Target, a bacterial DUF7669 domain-containing protein: MGAKEEVLAAAKIVIKSRGINEFAVGEVIQYMQKNKTKYKEPTIRSQIVSRCCVNSPKHHDDQYKYFKRIRKNTYKILEF

Starting antibody Fv, numbered sequentially along each chain: VH: EVQLVESGGGLVQPGGSLRLSCAASGFTISSSSISWVRQAPGKGLEWVSVIDILGDTYYADSVKGRFTISRHNSKNTLYLQMNSLRAEDTAVYYCARRVVDIYVWGQGTTVTVSS VL: DIVMTQSPSFLSASVGDRVTITCRASQGINSYDLAWYQQKPGKAPKLLIYAASTLESGVPSRFSGSGSGTEFTLTISSLQPEDFATYYCQQEGLFLRLTFGQGTKLEIK

Folding the sequences together gives this model.
């Protein structure tokens, strides 16, 4: 399972705990670190805020549409 | 062109089994969440099951433990294995593909559970 | 689980009439998760409105949706003969569980 898939799986667990499709970057990082992910925090953060975020300010050639930023430090899952 | 074609419906006795297929074309089956939705004769729409892009599966309580959703990526096909069938499972079964905020539906296949 | 209740269950109206169908949720839902469908006999449901108020491509502008929280409405501003059908609201839950209203059968006088 690659970084983007592991991040999406972690985000699903976070929103299940919250009962609403909203999460903060830190919640996903904390969950993945607690579960001994091989990925470093900057890699996890980049997946959420940039590479897999549809409204990221940065360009990526292979950007995925997993997440959308809906307000400061708050994201939703767009595509499961 | 994107298409979903359901098949495998038929007449089956109570307690029997049946496997439905949903053949996808114009997209890769594993790239979208796909649901089964059914409609009993003269009745409304009832969600049955979904498989998401990570392969996680979810079921309506009415079918949990009896039905299994799966996909075969090399055949680009979604399946619904239905076991321990009951008369109340009689319905038209649709597969429906989620595309961000909308669903695209197949034409349905009919399952009749009767003695 | 969320229960979606439509009213009325049955409606008869004339061509040219304004028609309103209501869908009520048992608890508050996000408007982005609410859709309306039209279904004609022997056919799959056809999407009319998604995100409570956004008209799907190719759907006539006489159809509109509104509402938030627990109450949502579908309006047909000037009923046409081809609008004879059954209408369903749909709520999309967490992890993509779908809940449908029981349907509203619209007949043209």
């Amino acid at each position: 399972m690659g970084a983007k898939e592991e991040v999406l799986a972690a985000a699903k667990i976070v929103i299940k705990s919250r009962g609403i499709n909203e999460f903060a970057v830190g919640e996903v990082i904390q969950y993945m670190q607690k579960n001994k992910t091989k990925y470093k925090e900057p890699t996890i953060r980049s997946q959420i805020v940039s590479r897999c975020c549809v409204n990221s300010p940065k360009h990526h050639d292979d950007q995925y549409k997993y997440f959308k930023r809906i307000r400061k430090n708050t994201y939703k899952i767009l595509e499961f | 062109e994107v298409q979903l074609v359901e098949s495998g419906g038929g007449l089956v006795q109570p307690g029997g089994s049946l496997r439905l297929s949903c053949a996808a074309s114009g997209f890769t089956i594993s790239s979208s969440s796909i649901s089964w939705v059914r409609q009993a004769p003269g009745k409304g729409l009832e969600w049955v099951s979904v498989i998401d892009i990570l392969g996680d599966t979810y079921y309506a309580d009415s079918v949990k433990g009896r039905f299994t959703i799966s996909r075969h990526n090399s055949k680009n096909t979604l399946y619904l294995q239905m076991n321990s069938l009951r008369a109340e499972d009689t319905a038209v079964y649709y597969c429906a593909r989620r595309v961000v905020d909308i669903y695209v539906w197949g034409q349905g296949t009919t399952v009749t559970v009767s003695s | 689980d969320i229960v979606m209740t439509q009213s009325p269950s049955f409606l008869s109206a004339s061509v040219g009439d304004r028609v309103t169908i209501t869908c009520r949720a048992s608890q508050g839902i996000n408007s982005y998760d609410l859709a309306w469908y039209q279904q004609k006999p022997g056919k799959a449901p056809k999407l009319l409105i998604y995100a409570a108020s956004t008209l799907e491509s190719g759907v006539p502008s006489r159809f509109s949706g509104s509402g938030s929280g627990t109450e949502f409405t579908l309006t047909i501003s000037s009923l046409q003969p081809e609008d004879f059908a059954t209408y369903y609201c749909q709520q999309e839950g967490l992890f993509l569980r779908l809940t449908f209203g029981q349907g509203t059968k619209l007949e043209i006088k």

All structures and binding effects described here were computed, and none has been tested experimentally.

The first variant was VL L96Y, in CDR-L3, where the leucine rested against target Phe80. It was predicted to weaken binding greatly and was not kept. The complex could not be modeled reliably, perhaps because the larger, polar tyrosine did not fit beside Phe80.

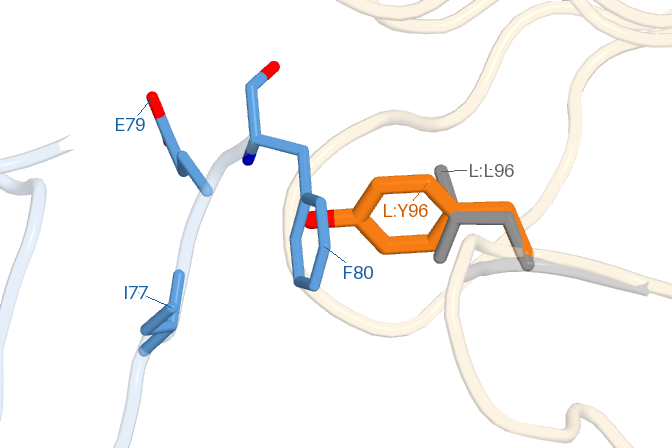
VL L96Y overlaid on the parent's pose near target Ile77, Glu79 and Phe80, with the old side chain gray, the new one orange and target residues blue. The close-ups each come from a single predicted structure, whose polar contacts are dashed; the description keeps to bonds found in a majority of the models.

VH L54H changed a CDR-H2 leucine that lay against the target helix at Glu5, Leu8 and Ala9. Predicted binding weakened sharply, and leucine stayed. No dependable binding mode emerged. A polar imidazole was probably a poor match for the largely aliphatic surface around Leu8 and Ala9.

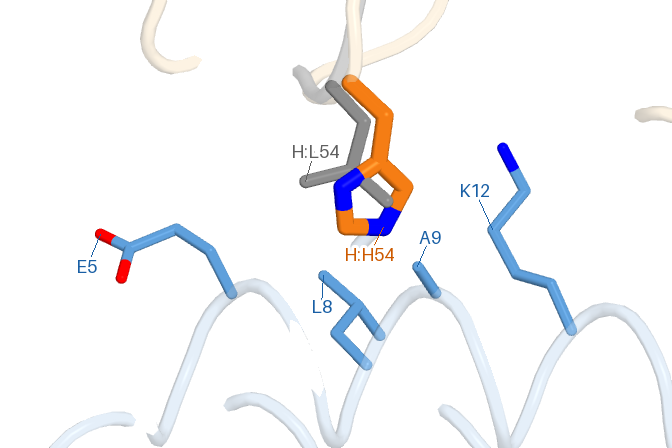
VH L54H overlaid on the parent's pose beside target Glu5, Leu8, Ala9 and Lys12.

VL Y32G removed a CDR-L1 tyrosine that had no consistent contact with the target. The mutation was predicted to strengthen binding, and the variant became the parent sequence. Glycine made no lasting contact either, so the contacts did not explain the gain. Losing the bulky ring may have helped the neighboring loops settle.

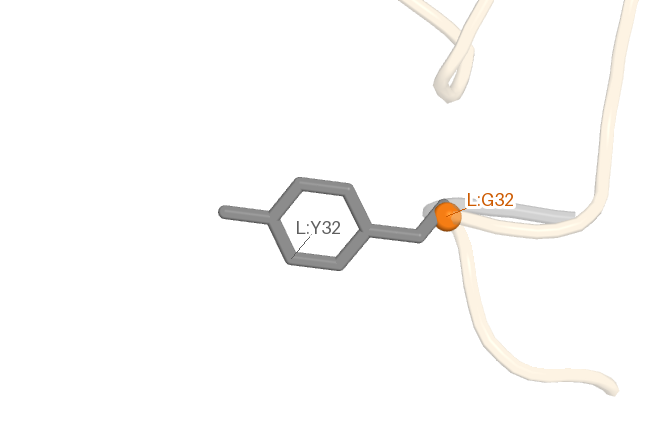
VL Y32G, with no target residue near enough to be drawn.

The next variant combined VH I53T/R98W with VL F95E. VH Ile53 had nestled against target Leu8, Tyr66, Glu79 and Phe80, with a main-chain hydrogen bond to Phe80. VH Arg98 had hydrogen-bonded to the backbone of target Leu78, and VL Phe95 had covered target Lys12, Lys16 and Phe80. Together the mutations were predicted to weaken binding severely and were discarded. The binder's placement became uncertain. Lost nonpolar packing and the missing arginine were both plausible causes, but could not be separated.

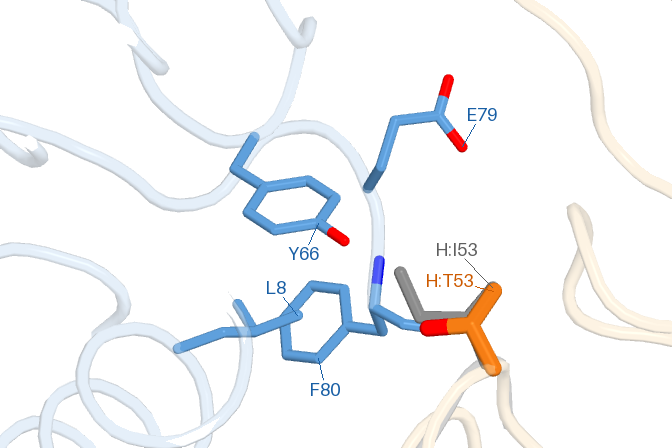
VH I53T overlaid on the parent's pose among target Leu8, Tyr66, Glu79 and Phe80.

VH I53V with VL L96V shortened two aliphatic side chains, both of which had touched target Phe80. Binding was predicted to be much weaker, so the parent sequence stood. There was no trustworthy model of the complex. Each valine lacked just one carbon, which suggested that at least one of these sites needed the longer reach.

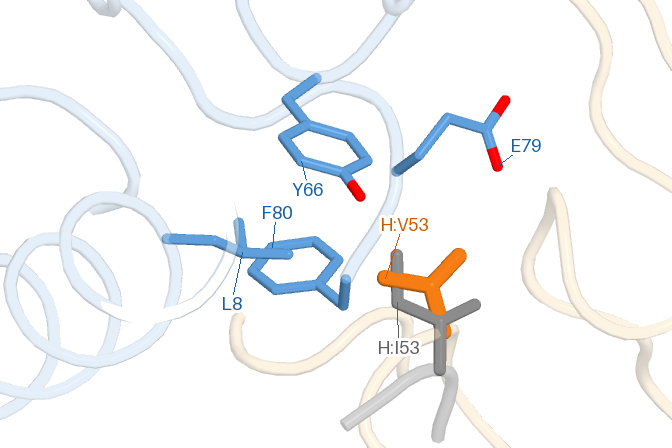
VH I53V with target Leu8, Tyr66, Glu79 and Phe80.

VL L96Y was then tried on the parent sequence carrying VL Gly32, again replacing the leucine against target Phe80. It was predicted to weaken binding substantially and was dropped. This time the model showed the tyrosine lying on Phe80 and hydrogen-bonding to its backbone, while VH Leu54 picked up target Lys12. However, VH Ser33 lost its own hydrogen bond to Phe80, and VH Ile53 lost touch with target Leu8 and Tyr66. The ring apparently made its contacts at the expense of the surrounding fit.

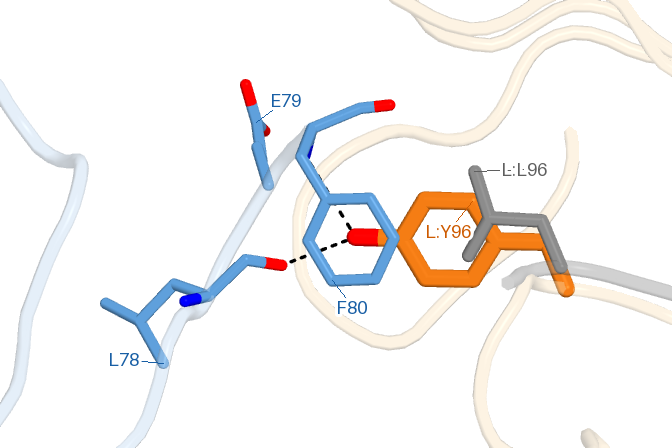
VL L96Y beside target Leu78, Glu79 and Phe80.

VH S33Q/L54I was paired with VL F95L. In CDR-H1, Ser33 had hydrogen-bonded to the target Phe80 backbone, while VH Leu54 and VL Phe95 had both leaned on the target helix. A large weakening of binding was predicted, and the set was rejected. No well-defined complex resulted. The longer glutamine, differently branched isoleucine or missing aromatic ring could each have disturbed the fit.

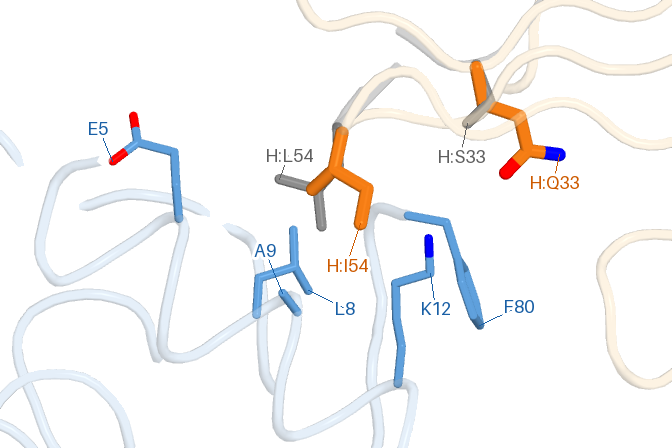
VH S33Q/L54I overlaid on the parent's pose near target Glu5, Leu8, Ala9, Lys12 and Phe80.

VH I53M altered only the isoleucine seated among target Leu8, Tyr66, Glu79 and Phe80. This was predicted to weaken binding markedly, and isoleucine was retained. The model gave no reliable orientation for the binder. Since methionine is also hydrophobic, the site probably depended on isoleucine's particular size and branched shape, consistent with the threonine and valine variants.

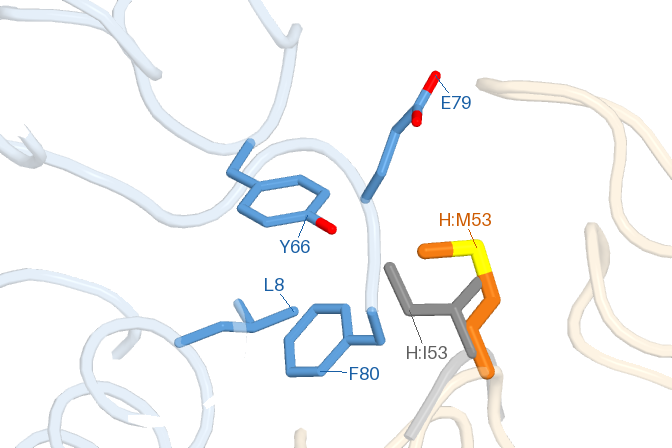
VH I53M surrounded by target Leu8, Tyr66, Glu79 and Phe80.

VH V99H replaced a CDR-H3 valine that had no persistent target contact. Predicted binding was essentially unchanged, and the mutation was not carried forward. The histidine hydrogen-bonded to target Glu79, as did the backbone of VH Val100. These bonds may only have repaid the cost of taking polar groups out of water.

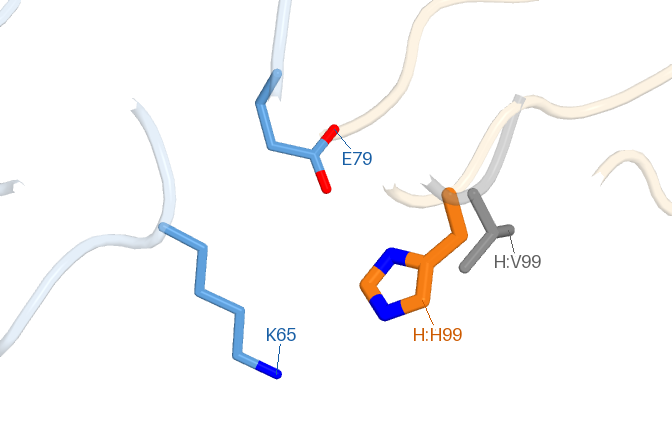
VH V99H near target Lys65 and Glu79.

VH D52S removed the CDR-H2 carboxylate that formed a salt bridge with target Lys12, at a residue that also touched target Phe80. The substitution was predicted to weaken binding greatly, so aspartate remained. A credible complex was no longer obtained. The short, neutral serine could not pair charges with the lysine, and the salt bridge from nearby VH Asp56 was apparently not enough.

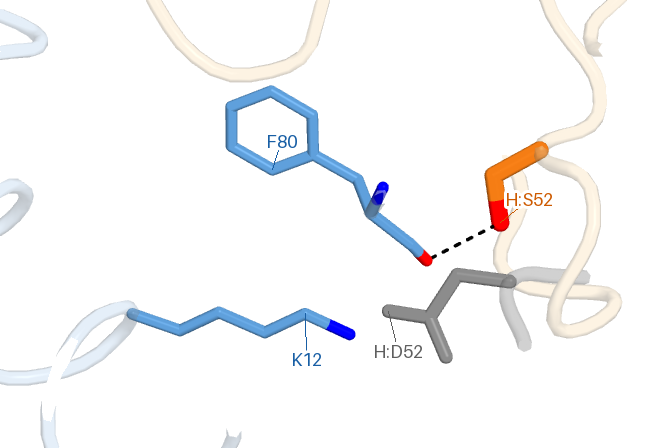
VH D52S with target Lys12 and Phe80.

VH I53V/L54W/V100Y changed the two CDR-H2 residues facing target Leu8, along with a CDR-H3 valine that only grazed target Leu78 and Glu79. Far weaker binding was predicted, and none of the mutations was kept. The arrangement of the complex was unresolved. Tryptophan may have crowded the helix while valine underfilled its site, and the tyrosine's own effect remained unknown.

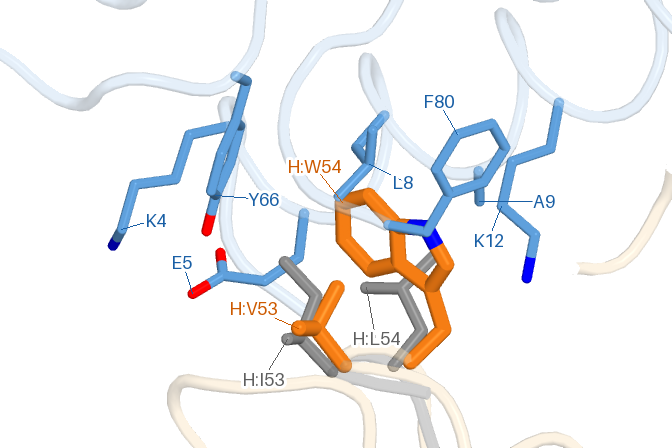
VH I53V/L54W overlaid on the parent's pose near target Lys4, Glu5, Leu8, Ala9, Lys12, Tyr66 and Phe80.

VH D52N with VL L96G neutralized the aspartate paired with target Lys12 and removed the leucine side chain from beside target Phe80. The pair was predicted to weaken binding heavily and was set aside. The binder could not be placed with confidence. Asparagine kept aspartate's shape without its charge, echoing the serine variant, but a gap left by glycine could equally have been responsible.

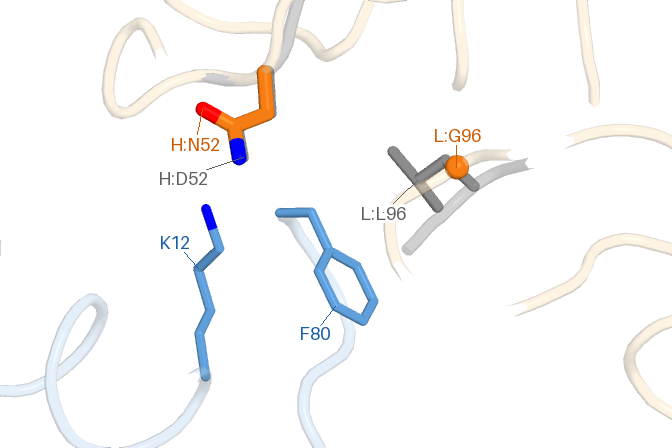
VH D52N and VL L96G overlaid on the parent's pose beside target Lys12 and Phe80.

VH S33K/L54R/Y58K put basic residues in place of the serine bonded to target Phe80, the leucine on the target helix and a tyrosine that brushed target Lys12. Predicted binding weakened drastically, leaving the parent sequence in place. No convincing binding mode was found. Added positive charge near Lys12 was likely unfavorable, as was fitting long side chains into close quarters.

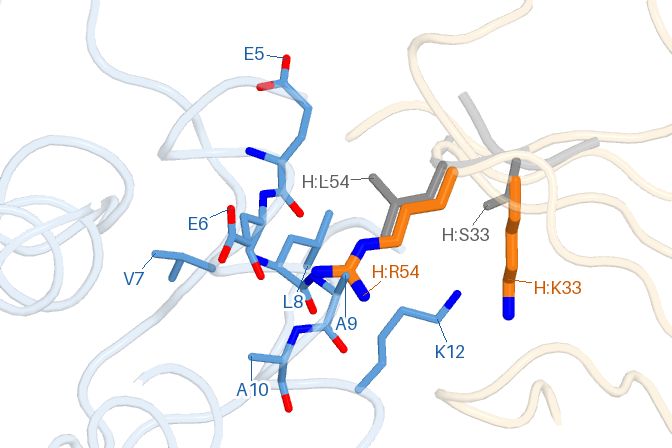
VH S33K/L54R overlaid on the parent's pose along target Glu5 through Ala10 and Lys12.

VH V99H/D101Y and VL N30D changed CDR-H3 and CDR-L1 residues that had all lacked stable target contacts. The combination was predicted to strengthen binding and became the parent sequence. VH His99 again hydrogen-bonded to target Glu79. VH Tyr101 lay against target Leu78 and hydrogen-bonded to target Lys76, which also formed a salt bridge with VL Asp30. Because V99H alone had made little difference, the new contacts around Lys76 and Leu78 were the likelier source of the gain, though neither Tyr101 nor Asp30 was tested separately.

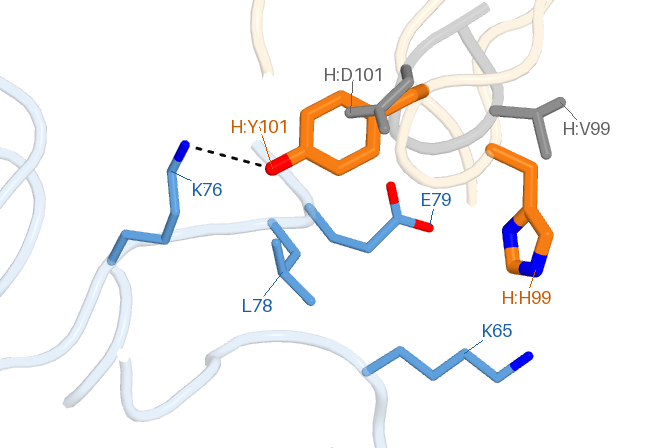
VH V99H/D101Y with target Lys65, Lys76, Leu78 and Glu79.

VH D52W/I53V was combined with VL F95L. The aspartate had paired with target Lys12, the isoleucine had filled the site by target Leu8 and Tyr66, and the phenylalanine had spanned target Lys12, Ile15, Lys16 and Phe80. This variant was predicted to weaken binding profoundly and was abandoned. Its modeled complex was unreliable. The added CDR-H3 and CDR-L1 contacts apparently could not offset the combined loss of charge pairing and close packing around Phe80.

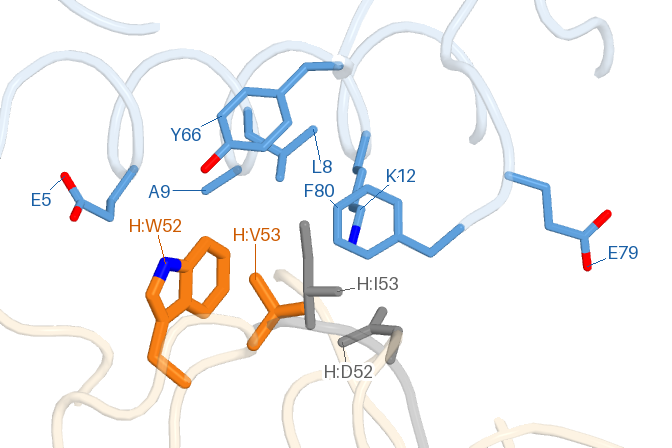
VH D52W/I53V among target Glu5, Leu8, Ala9, Lys12, Tyr66, Glu79 and Phe80.

VH V100L lengthened a valine whose backbone hydrogen-bonded to target Glu79. The prediction showed no appreciable change in binding, and valine was kept. The leucine reached target Lys65, Leu78 and Glu79, but the backbone bond was no longer seen. Extra packing on this partly charged surface may simply have balanced that loss.

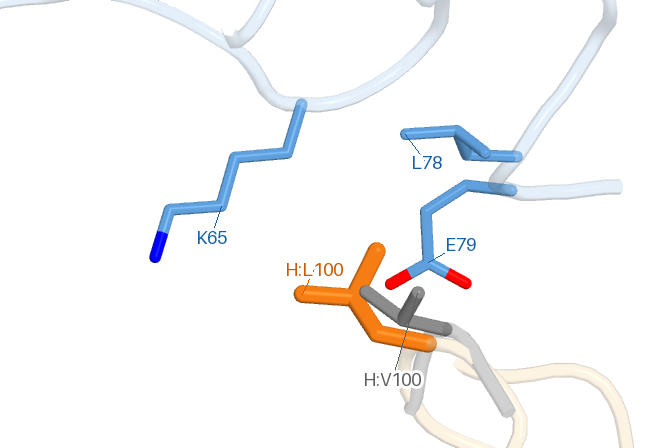
VH V100L beside target Lys65, Leu78 and Glu79.

VL G32D/L98I changed a CDR-L1 glycine and a CDR-L3 leucine, neither in regular contact with the target. The pair was predicted to strengthen binding and was adopted. VL Asp32 joined Asp30 in forming a salt bridge with target Lys76, and VH Val100 gained contact with target Lys65, while VL Ile98 still made no steady contact. The added charge pairing was the most plausible explanation, although an indirect effect of the isoleucine could not be excluded.

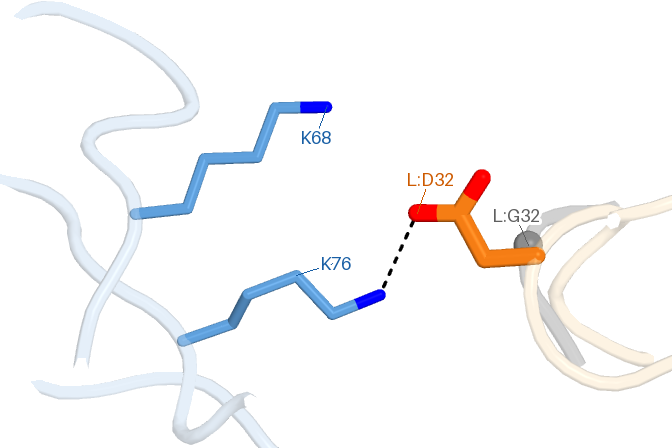
VL G32D near target Lys68 and Lys76.

That variant was the best overall and was predicted to bind far more strongly than the starting Fv, with a confidently modeled interface. Relative to the start, it carried VH V99H/D101Y and VL N30D/Y32D/L98I.

Final sequence: VH: EVQLVESGGGLVQPGGSLRLSCAASGFTISSSSISWVRQAPGKGLEWVSVIDILGDTYYADSVKGRFTISRHNSKNTLYLQMNSLRAEDTAVYYCARRHVYIYVWGQGTTVTVSS VL: DIVMTQSPSFLSASVGDRVTITCRASQGIDSDDLAWYQQKPGKAPKLLIYAASTLESGVPSRFSGSGSGTEFTLTISSLQPEDFATYYCQQEGLFLRITFGQGTKLEIK

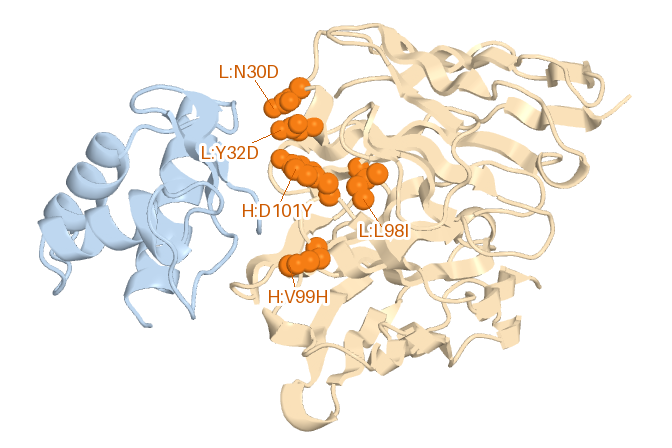
The whole final complex, with the target pale blue, the binder pale orange and side chains that differ from the start as orange spheres.

Overall, the predictions favored preserving a close fit around target Phe80 and the helix bearing Leu8 and Lys12. Single mutations supported branched aliphatic side chains at VH Ile53, VH Leu54 and VL Leu96, and a carboxylate at VH Asp52 facing Lys12. The small hydroxyl of VH Ser33, the donor groups of VH Arg98 and the ring of VL Phe95 also appeared worth keeping, although they were only changed in combinations. VH Asp56 paired with target Lys12 and VL Leu94 covered target Ile15, Gly19 and Asn21, but neither was varied.

The predicted gains came from positions that initially had no steady target contact. The favored arrangement placed acidic residues at VL 30 and 32 toward target Lys76, with a tyrosine at VH 101 able to bond to that lysine and cover Leu78. Target Glu79 accepted a hydrogen bond from VH His99 and a salt bridge from VH Arg98, though histidine alone offered no clear predicted benefit. The models argued against resizing the side chains around Phe80, putting polar or bulky groups against Leu8, and removing negative charge or adding positive charge near Lys12. They also gave little reason to value a new contact that displaced existing ones.